Fitting an antibody to a BolA/IbaG family protein

A helix-borne glutamate, its negative charge right next to an arginine, marks this site on a BolA/IbaG family iron-sulfur metabolism protein from Pseudomonadota. The binder is an antibody Fv. Every structure and binding outcome here comes from computation, not measurement.

Target: MIADEMQERLRELQPSRLEIIDESEGHRGHGGWREGGETHFRIVIASPQFAGLGRVAQHRLVHRTLGDIVPRIHALALELAES

Starting design: VH: DVQLQESGPSLVKPSQTLSLTCSVTGDSITTLGLSWIRKFPGNRLEYMGYVNVLDEAKYNPSLKSRISITRDTSKNQYYLDLNSVTTEDTATYYCANGSLKYWGQGTLVTVSA VL: DIVLTQSPATLSVTPGNSVSLSCRASQSINNNLHWYQQKSHESPRLLIKYASESVSGIPSRFRGRGRGTRFRLSINSVETEDFGMYFCQQFSSFPTTFGGGTKLEIK

Structure prediction before any mutation:
């Protein structure tokens, strides 16, 4: 499952908080939606590796860590949480 | 299938720079961060620092800017440089991935005159 | 830095008996603690993640519990391959830190 792959990748950041939510059902009938889910995700993440980074760098760190998973889904909402 | 292997000298003289390489096989390091950890005689573990996938590094303040961690993605390698070593830097040095799940075998570095 | 204090420093046990190892943090780290095993001449092996979550390939006799500042690793019915060093690690705040370790040895 894509969520499991995301979780494994994001462990590289030793997240103090990590939630990966498949929100695909809430987008039923919209562009990019597919039956079976795994099209729309929300990720809530906090990591000690965010300390000293600005918001843009934190986003880039998460996106680069996910790598080739990102183009395999339709939409990703990213929430950078405090620890 | 990710494998990590430390390499470098086993003996370094005081005041010199300790330089180690961590070679990664089984996957590309473009999505992989890397940490260096050392274990002193007496079994104390110290986290030295990391370099992330954006080539940003962060170091344990205990090392007082003596440390540099870098990487070369074209060679699938990471590097540790520790300047101005003393006998107190004698330790087994490990590289590990960002989650500290995969560890190299470790390499003992002795700092001695 | 967050200090992790492990106790006891050495724990002697007869195989078949159960033990519990302690790790105490100098401030709350919620559940941001891992446990590692390190046998002689080996690299550390991850046993328990996030204080209580199982790790694939680790025997079920290893169990973790705790939150905040007090954590324990339990080993039910210790086997001869379990002897070695055990470390806790926090990742709530940089730099990540390790406890001083508990040596588990045969009685």
């Amino acid at each position: 499952m894509i969520a499991d792959e995301m979780q494994e990748r994001l462990r590289e950041l030793q997240p103090s908080r990590l939630e990966i939510i498949d929100e695909s059902e809430g987008h039923r009938g919209h562009g990019g939606w597919r039956e079976g889910g795994e099209t729309h995700f929300r990720i809530v993440i906090a990591s000690p590796q965010f300390a000293g980074l600005g918001r843009v760098a934190q986003h880039r760190l998460v996106h680069r860590t996910l790598g080739d998973i990102v183009p395999r889904i339709h939409a990703l909402a990213l929430e950078l949480a405090e620890s | 299938d990710v494998q990590l292997q430390e390499s470098g000298p086993s003996l370094v003289k005081p005041s010199q720079t300790l330089s180690l390489t961590c070679s990664v096989t089984g996957d590309s390091i473009t999505t992989l961060g890397l940490s260096w950890i050392r274990k002193f005689p007496g079994n104390r573990l110290e986290y030295m620092g990391y370099v992330n996938v954006l080539d940003e590094a962060k170091y344990n303040p205990s090392l007082k800017s003596r440390i540099s961690i870098t990487r070369d993605t074209s060679k699938n390698q990471y590097y540790l440089d520790l300047n101005s070593v003393t006998t107190e830097d004698t330790a087994t040095y490990y590289c590990a991935n960002g989650s500290l799940k995969y560890w190299g075998q470790g390499t003992l570095v002795t700092v001695s005159a | 830095d967050i200090v992790l204090t492990q106790s006891p420093a050495t724990l002697s046990v007869t195989p078949g008996n159960s033990v519990s190892l302690s790790c105490r943090a100098s401030q709350s780290i919620n559940n941001n603690l891992h446990w590692y095993q390190q046998k002689s001449h080996e690299s550390p092996r991850l046993l328990i993640k996030y204080a209580s979550e199982s790790v694939s390939g680790i025997p079920s006799r290893f169990r973790g519990r705790g939150r905040g500042t007090r954590f324990r690793l339990s080993i039910n019915s210790v086997e001869t391959e379990d002897f070695g060093m055990y470390f806790c690690q926090q990742f709530s705040s940089f730099p990540t830190t390790f406890g001083g370790g508990t040596k588990l040895e045969i009685k």

Numbering runs sequentially along each chain. Binder residues are marked VH or VL, and unmarked residues belong to the target. That glutamate, E12, starts out held by VH CDR-H1 and CDR-H3. VL meets R11 and the Q14 to S16 stretch, while CDR-H2 covers Q49 and the helix carrying R60, L61 and R64. Each mutant is compared with the parent sequence, meaning the best design so far.

1. Q: What happens with G to K at VH position 98 and S to P at VH position 99? A: Predicted affinity falls sharply. The backbone of VH G98 hydrogen-bonds to E12 and VH S99 rests against R11, but the mutant has no reliable pose. Either mutation might distort CDR-H3.

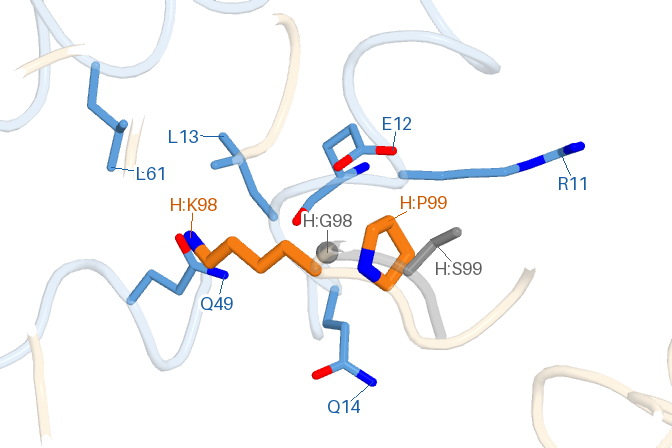
VH G98K and S99P laid onto the parent's pose near R11 and E12, with old side chains gray, new ones orange and target residues blue. Dashes in these pictures mark polar contacts in a single prediction; the description keeps to bonds found in a majority of the models.

2. Q: What about K to Y at VL framework position 49? A: The mutant is a better predicted binder and becomes the parent sequence. Lysine puts a positive charge beside R11. Tyrosine keeps the packing without that charge, and VL E53 gains a salt bridge to R11, so relief of repulsion probably helps.

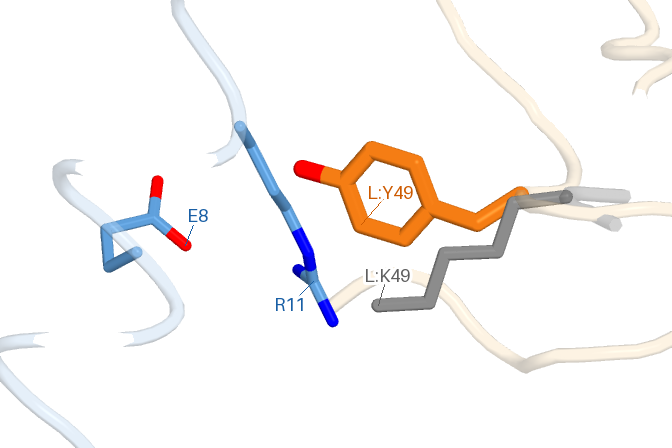
VL K49Y beside E8 and R11.

3. Q: How do L to P at VH position 54 and Y to F at VL position 50 fare? A: Predicted binding is greatly reduced, and no dependable pose emerges. In the parent, VH L54 lies against R60, L61 and R64, and VL Y50 hydrogen-bonds to the P15 backbone. Proline may bend CDR-H2 and phenylalanine lacks the hydroxyl, but their effects cannot be separated.

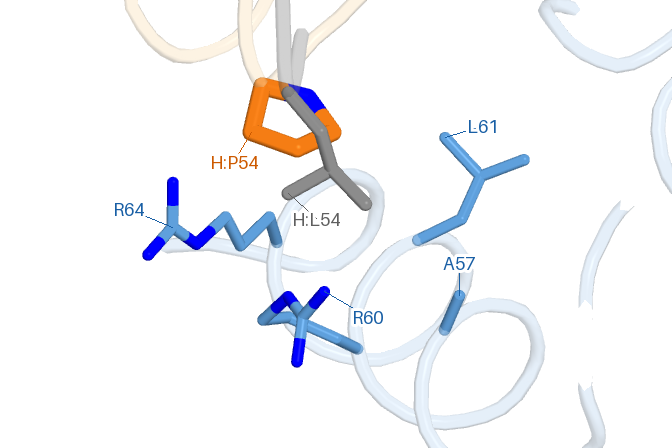
VH L54P with A57, R60, L61 and R64.

4. Q: What does L to D at VH position 100 do? A: The mutant is predicted to bind more weakly. Leucine only grazes Q14, whereas aspartate hydrogen-bonds to it. The contacts do not explain the loss, though sheltering a charge from water may cost more than the bond repays.

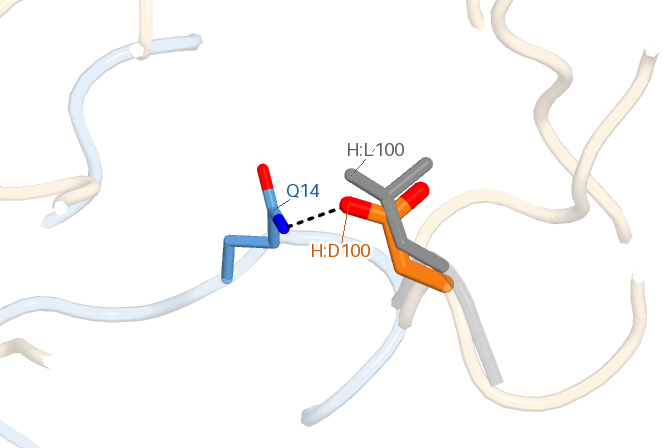
VH L100D next to Q14.

5. Q: And S to T at VH position 99? A: Predicted affinity falls steeply. Threonine still sits against R11, but the VH G33 backbone loses its hydrogen bond to E12. The extra methyl group may disturb how the loops close around the glutamate.

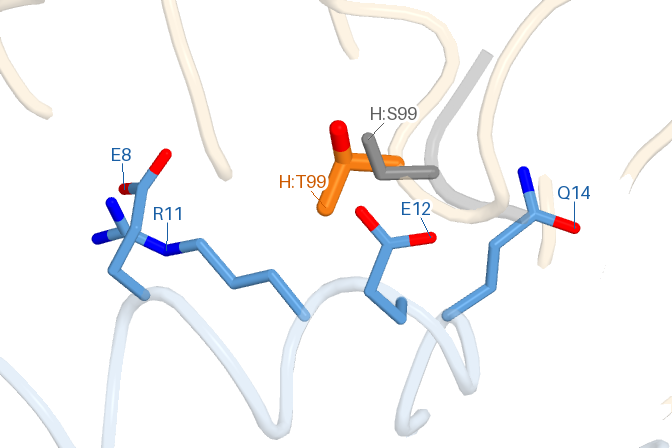
VH S99T among E8, R11, E12 and Q14.

6. Q: What follows from T to L at VH position 31 with N to S at VH position 52? A: This is a poorer predicted binder. VH position 31 remains peripheral, and the shorter serine only brushes L61, where asparagine packs. Contacts appear at Q49 and A51, but VH L32 and G33 let go of E12 and VH V53 loses its bond to R64, apparently an unfavorable trade.

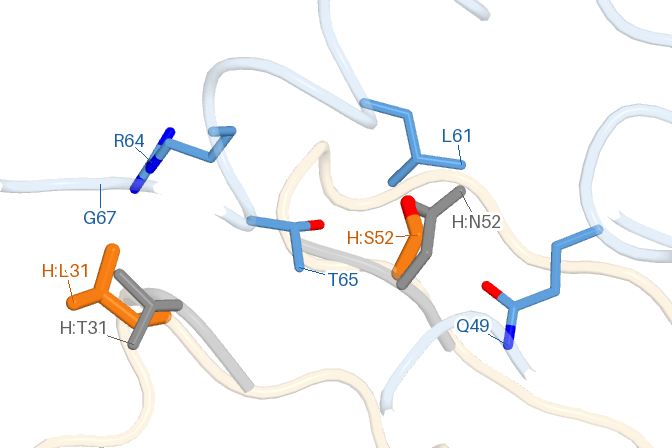
VH T31L and N52S near L61, R64 and T65.

7. Q: How does Y to K at VH position 50 compare? A: Predicted binding is reduced. Lysine packs against Q49 as tyrosine does and adds a hydrogen bond, while the VL E53 salt bridge to R11 disappears. Losing the ring or introducing a charge may outweigh the new bond.

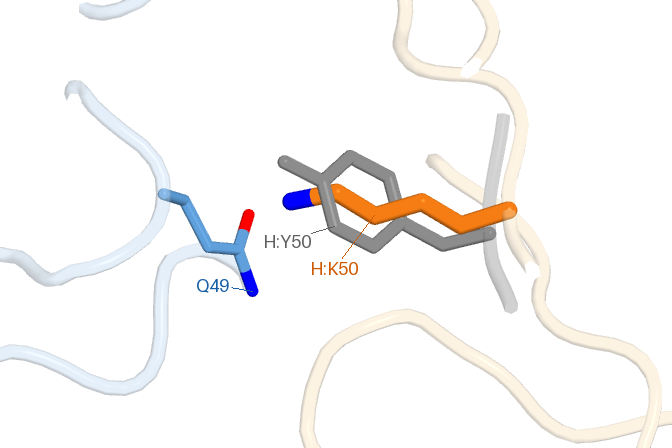
VH Y50K beside Q49.

8. Q: What comes of L to Y at VH position 54? A: Predicted affinity falls. The ring retains R60 and R64 but not leucine's contact with L61. Despite new contacts elsewhere, packing on E12 and the VH V53 bond to R64 are lost, suggesting that the bulkier residue shifts the binder.

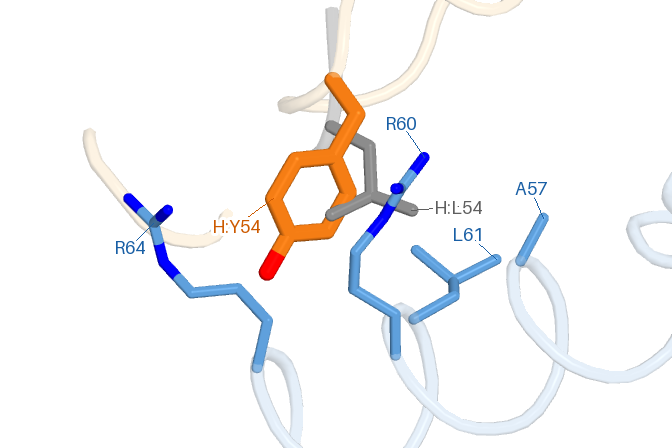
VH L54Y facing R60, L61 and R64.

9. Q: What about G to E at VH position 98? A: The mutant is predicted to bind more weakly. Glutamate keeps the backbone bond to E12 and reaches Q49, but brings a negative charge close to E12. VH S99 shifts from R11 to E12, and VH G33 loses its bond. Repulsion and crowding are both plausible causes.

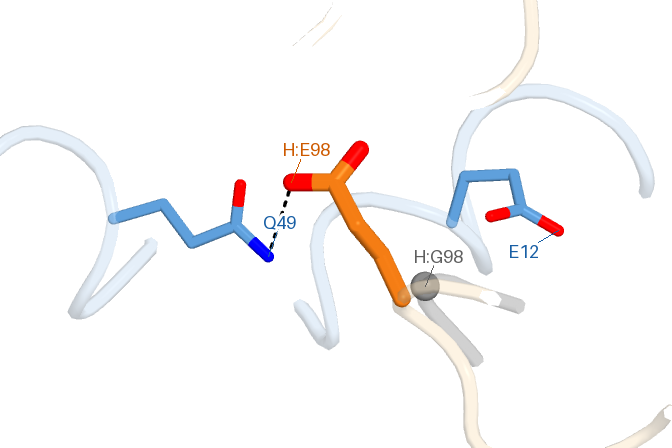
VH G98E with E12 and Q49.

10. Q: How do T to S at VH position 31 and Y to K at VL position 49 perform? A: They give a poorer predicted binder. Serine hydrogen-bonds to the backbone of R64, which threonine only skims, but VH L32 and G33 disengage from E12. Lysine restores the like charge beside R11, so mutant 2 suggests it bears some of the blame.

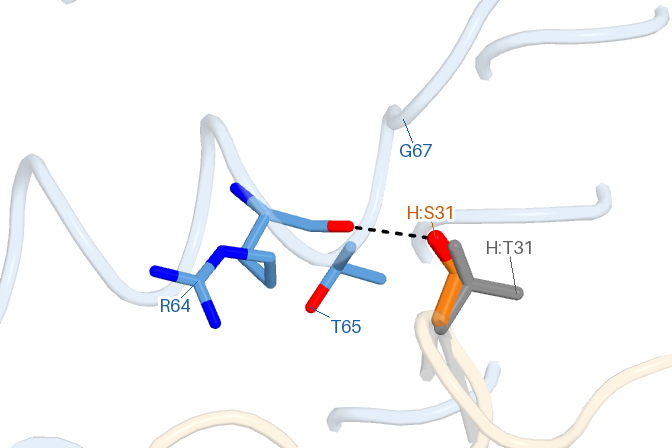
VH T31S near R64, T65 and G67.

11. Q: What happens with Y to F at VH position 50 and Y to M at VL position 50? A: Predicted binding is essentially unchanged, and the parent sequence stays. Phenylalanine preserves the packing on Q49, while methionine gives up the bond to the P15 backbone. The R11 salt bridge also goes, but new contacts with A51, Q14 and S16 may compensate.

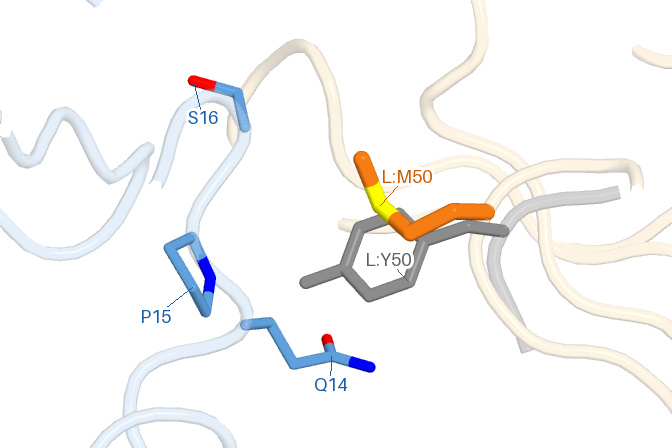
VL Y50M alongside Q14, P15 and S16.

12. Q: And V to L at VH position 53? A: Predicted affinity rises, and this mutation is carried forward. Leucine keeps valine's backbone bond and packing with R64 and extends to T65. VH T31 now settles against R9 and T65, and VH L54 against A57. The longer side chain seems to fit the helix better, although VH N97 stops packing on E12.

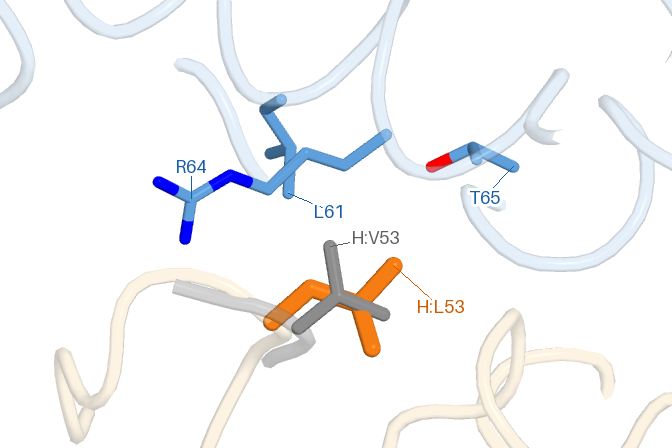
VH V53L with L61, R64 and T65.

13. Q: What does L to F at VH position 54 do? A: The mutant is a far poorer predicted binder. Phenylalanine holds R60 and R64 but abandons A57 and L61, and the backbone bonds from VH G33 to E12 and VH L53 to R64 vanish. As with tyrosine, a flat ring appears unable to nestle where leucine does.

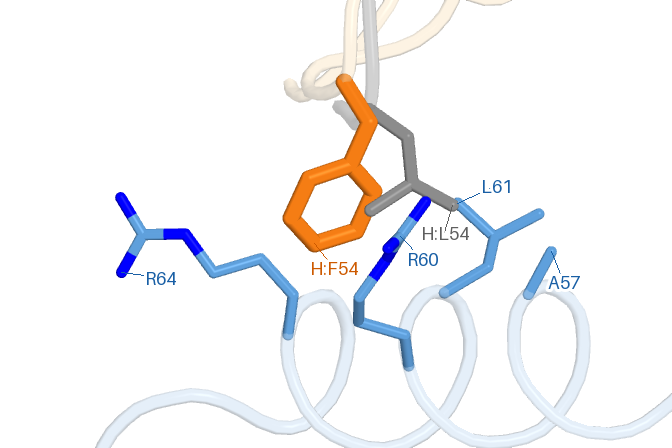
VH L54F opposite A57, R60, L61 and R64.

14. Q: What of S to P at VH position 99 with Y to K at VL position 49? A: Predicted binding is drastically reduced, leaving no trustworthy pose. VH S99 touches R11 and shares a backbone hydrogen bond with E12, which proline, lacking an amide hydrogen, could disrupt. Trading tyrosine for lysine beside R11 probably adds to the damage.

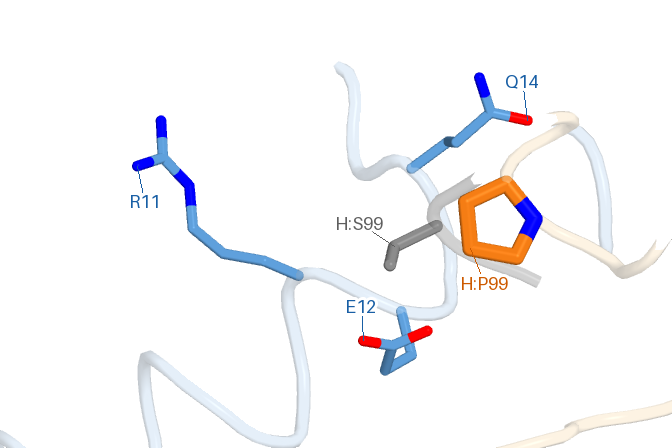
VH S99P near R11, E12 and Q14.

15. Q: How do S to G at VH position 28 and N to V at VH position 52 fare? A: The mutant is predicted to bind much more weakly. Glycine loses serine's faint contact with R9, and valine scarcely reaches L61. Contacts grow around Q49, A51 and L53 while CDR-H1 packing on R9, T65 and E12 is lost. The resemblance to mutant 6 hints that VH N52 matters, though neither isolates it.

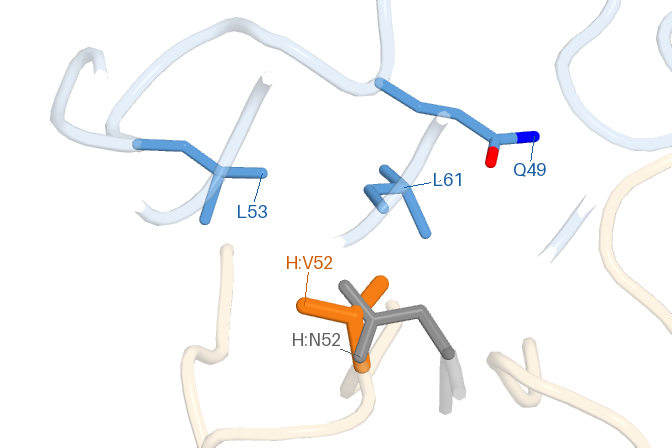
VH N52V with Q49, L53 and L61.

16. Q: What follows from E to N at VH position 56 and F to L at VL position 91? A: Predicted binding is improved, making this the new parent sequence. VH position 56 stays at the fringe near L53, and leucine packs on Q14 as phenylalanine does. VH Y47 and N52 gain hydrogen bonds to Q14 and Q49 respectively, and VH N97 packs on E12 again. The smaller residues may allow closer seating, but the credit belongs to the pair.

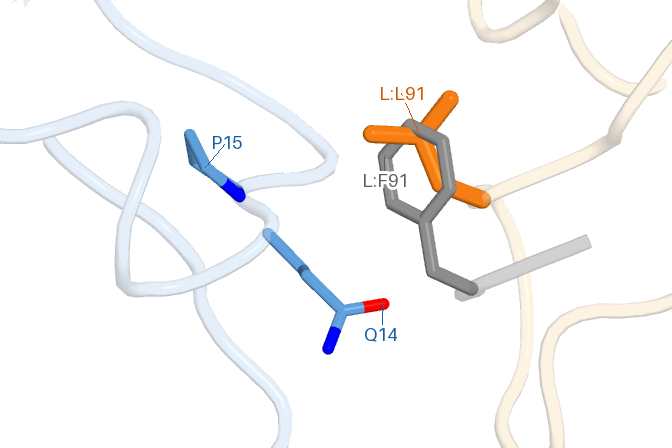
VL F91L beside Q14 and P15.

17. Q: What about L to K at VL position 91 and F to I at VL position 94? A: Predicted affinity drops heavily. Isoleucine packs on P48, which phenylalanine only grazes, but lysine largely forfeits leucine's contact with Q14, and VL N32 releases S16. A charge at VL position 91 may be the problem, though it is not tested alone.

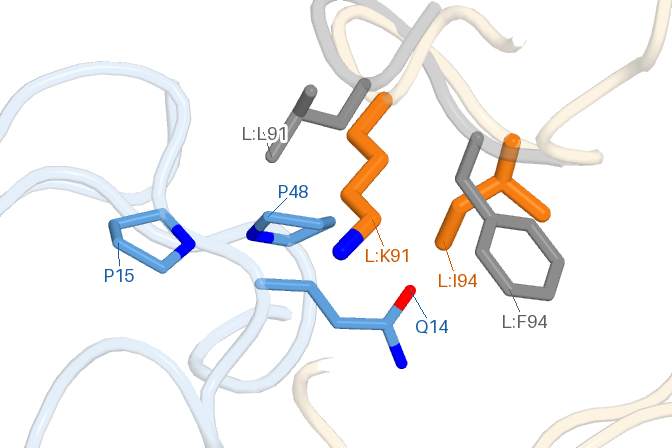
VL L91K and F94I near Q14, P15 and P48.

18. Q: And N to A at VL position 32? A: Predicted binding is about the same, so the parent sequence is kept. Alanine still touches S16 without asparagine's hydrogen bond to its backbone. That bond may be dispensable, or offset as VH Y47 packs on Q14 and VH R71 no longer lies near the like-charged R64.

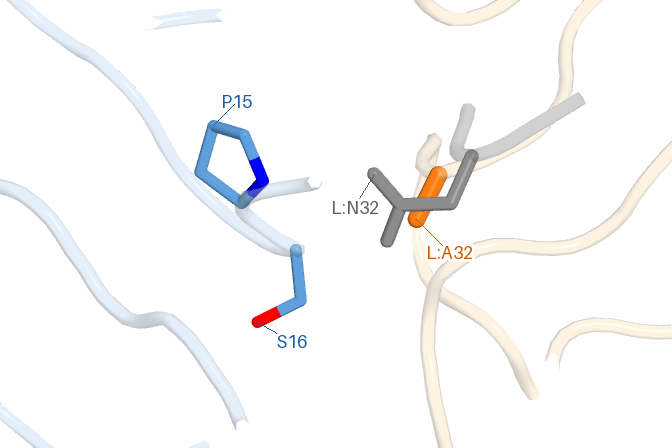
VL N32A next to P15 and S16.

The best design is mutant 16, a far better predicted binder than the start, with a confidently modelled interface. It carries K to Y at VL position 49, V to L at VH position 53, E to N at VH position 56 and F to L at VL position 91.

Final design: VH: DVQLQESGPSLVKPSQTLSLTCSVTGDSITTLGLSWIRKFPGNRLEYMGYVNLLDNAKYNPSLKSRISITRDTSKNQYYLDLNSVTTEDTATYYCANGSLKYWGQGTLVTVSA VL: DIVLTQSPATLSVTPGNSVSLSCRASQSINNNLHWYQQKSHESPRLLIYYASESVSGIPSRFRGRGRGTRFRLSINSVETEDFGMYFCQQLSSFPTTFGGGTKLEIK

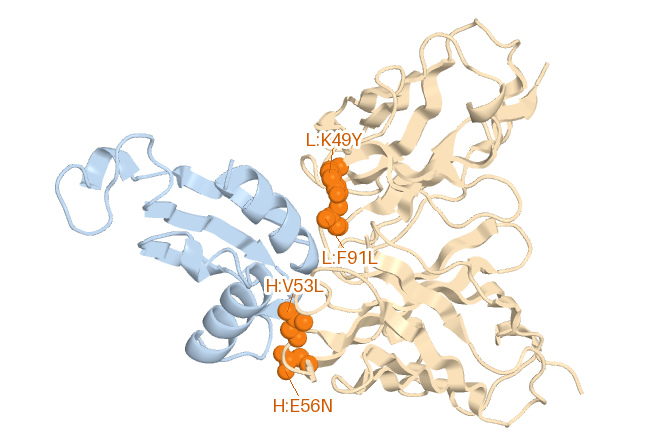
The whole final complex, with the target pale blue, the binder pale orange and side chains that differ from the start as orange spheres.

The predictions favor an undisturbed cradle for E12, formed by VH L32, G33, N97 and G98, with the small VH S99 alongside. R11 prefers uncharged tyrosine at VL position 49, with VL E53 nearby to pair with it. The helix from A57 to T65 suits leucines at VH positions 53 and 54, with VH N52 against L61. Q49 is best served by an aromatic ring at VH position 50, and Q14 by a nonpolar residue at VL position 91.

The same predictions argue against lysine beside R11, acidic residues at VH positions 98 and 100, threonine or proline at VH position 99, and aromatic rings at VH position 54. An added hydrogen bond is no guarantee of higher predicted affinity, especially when the hold on E12 loosens in exchange.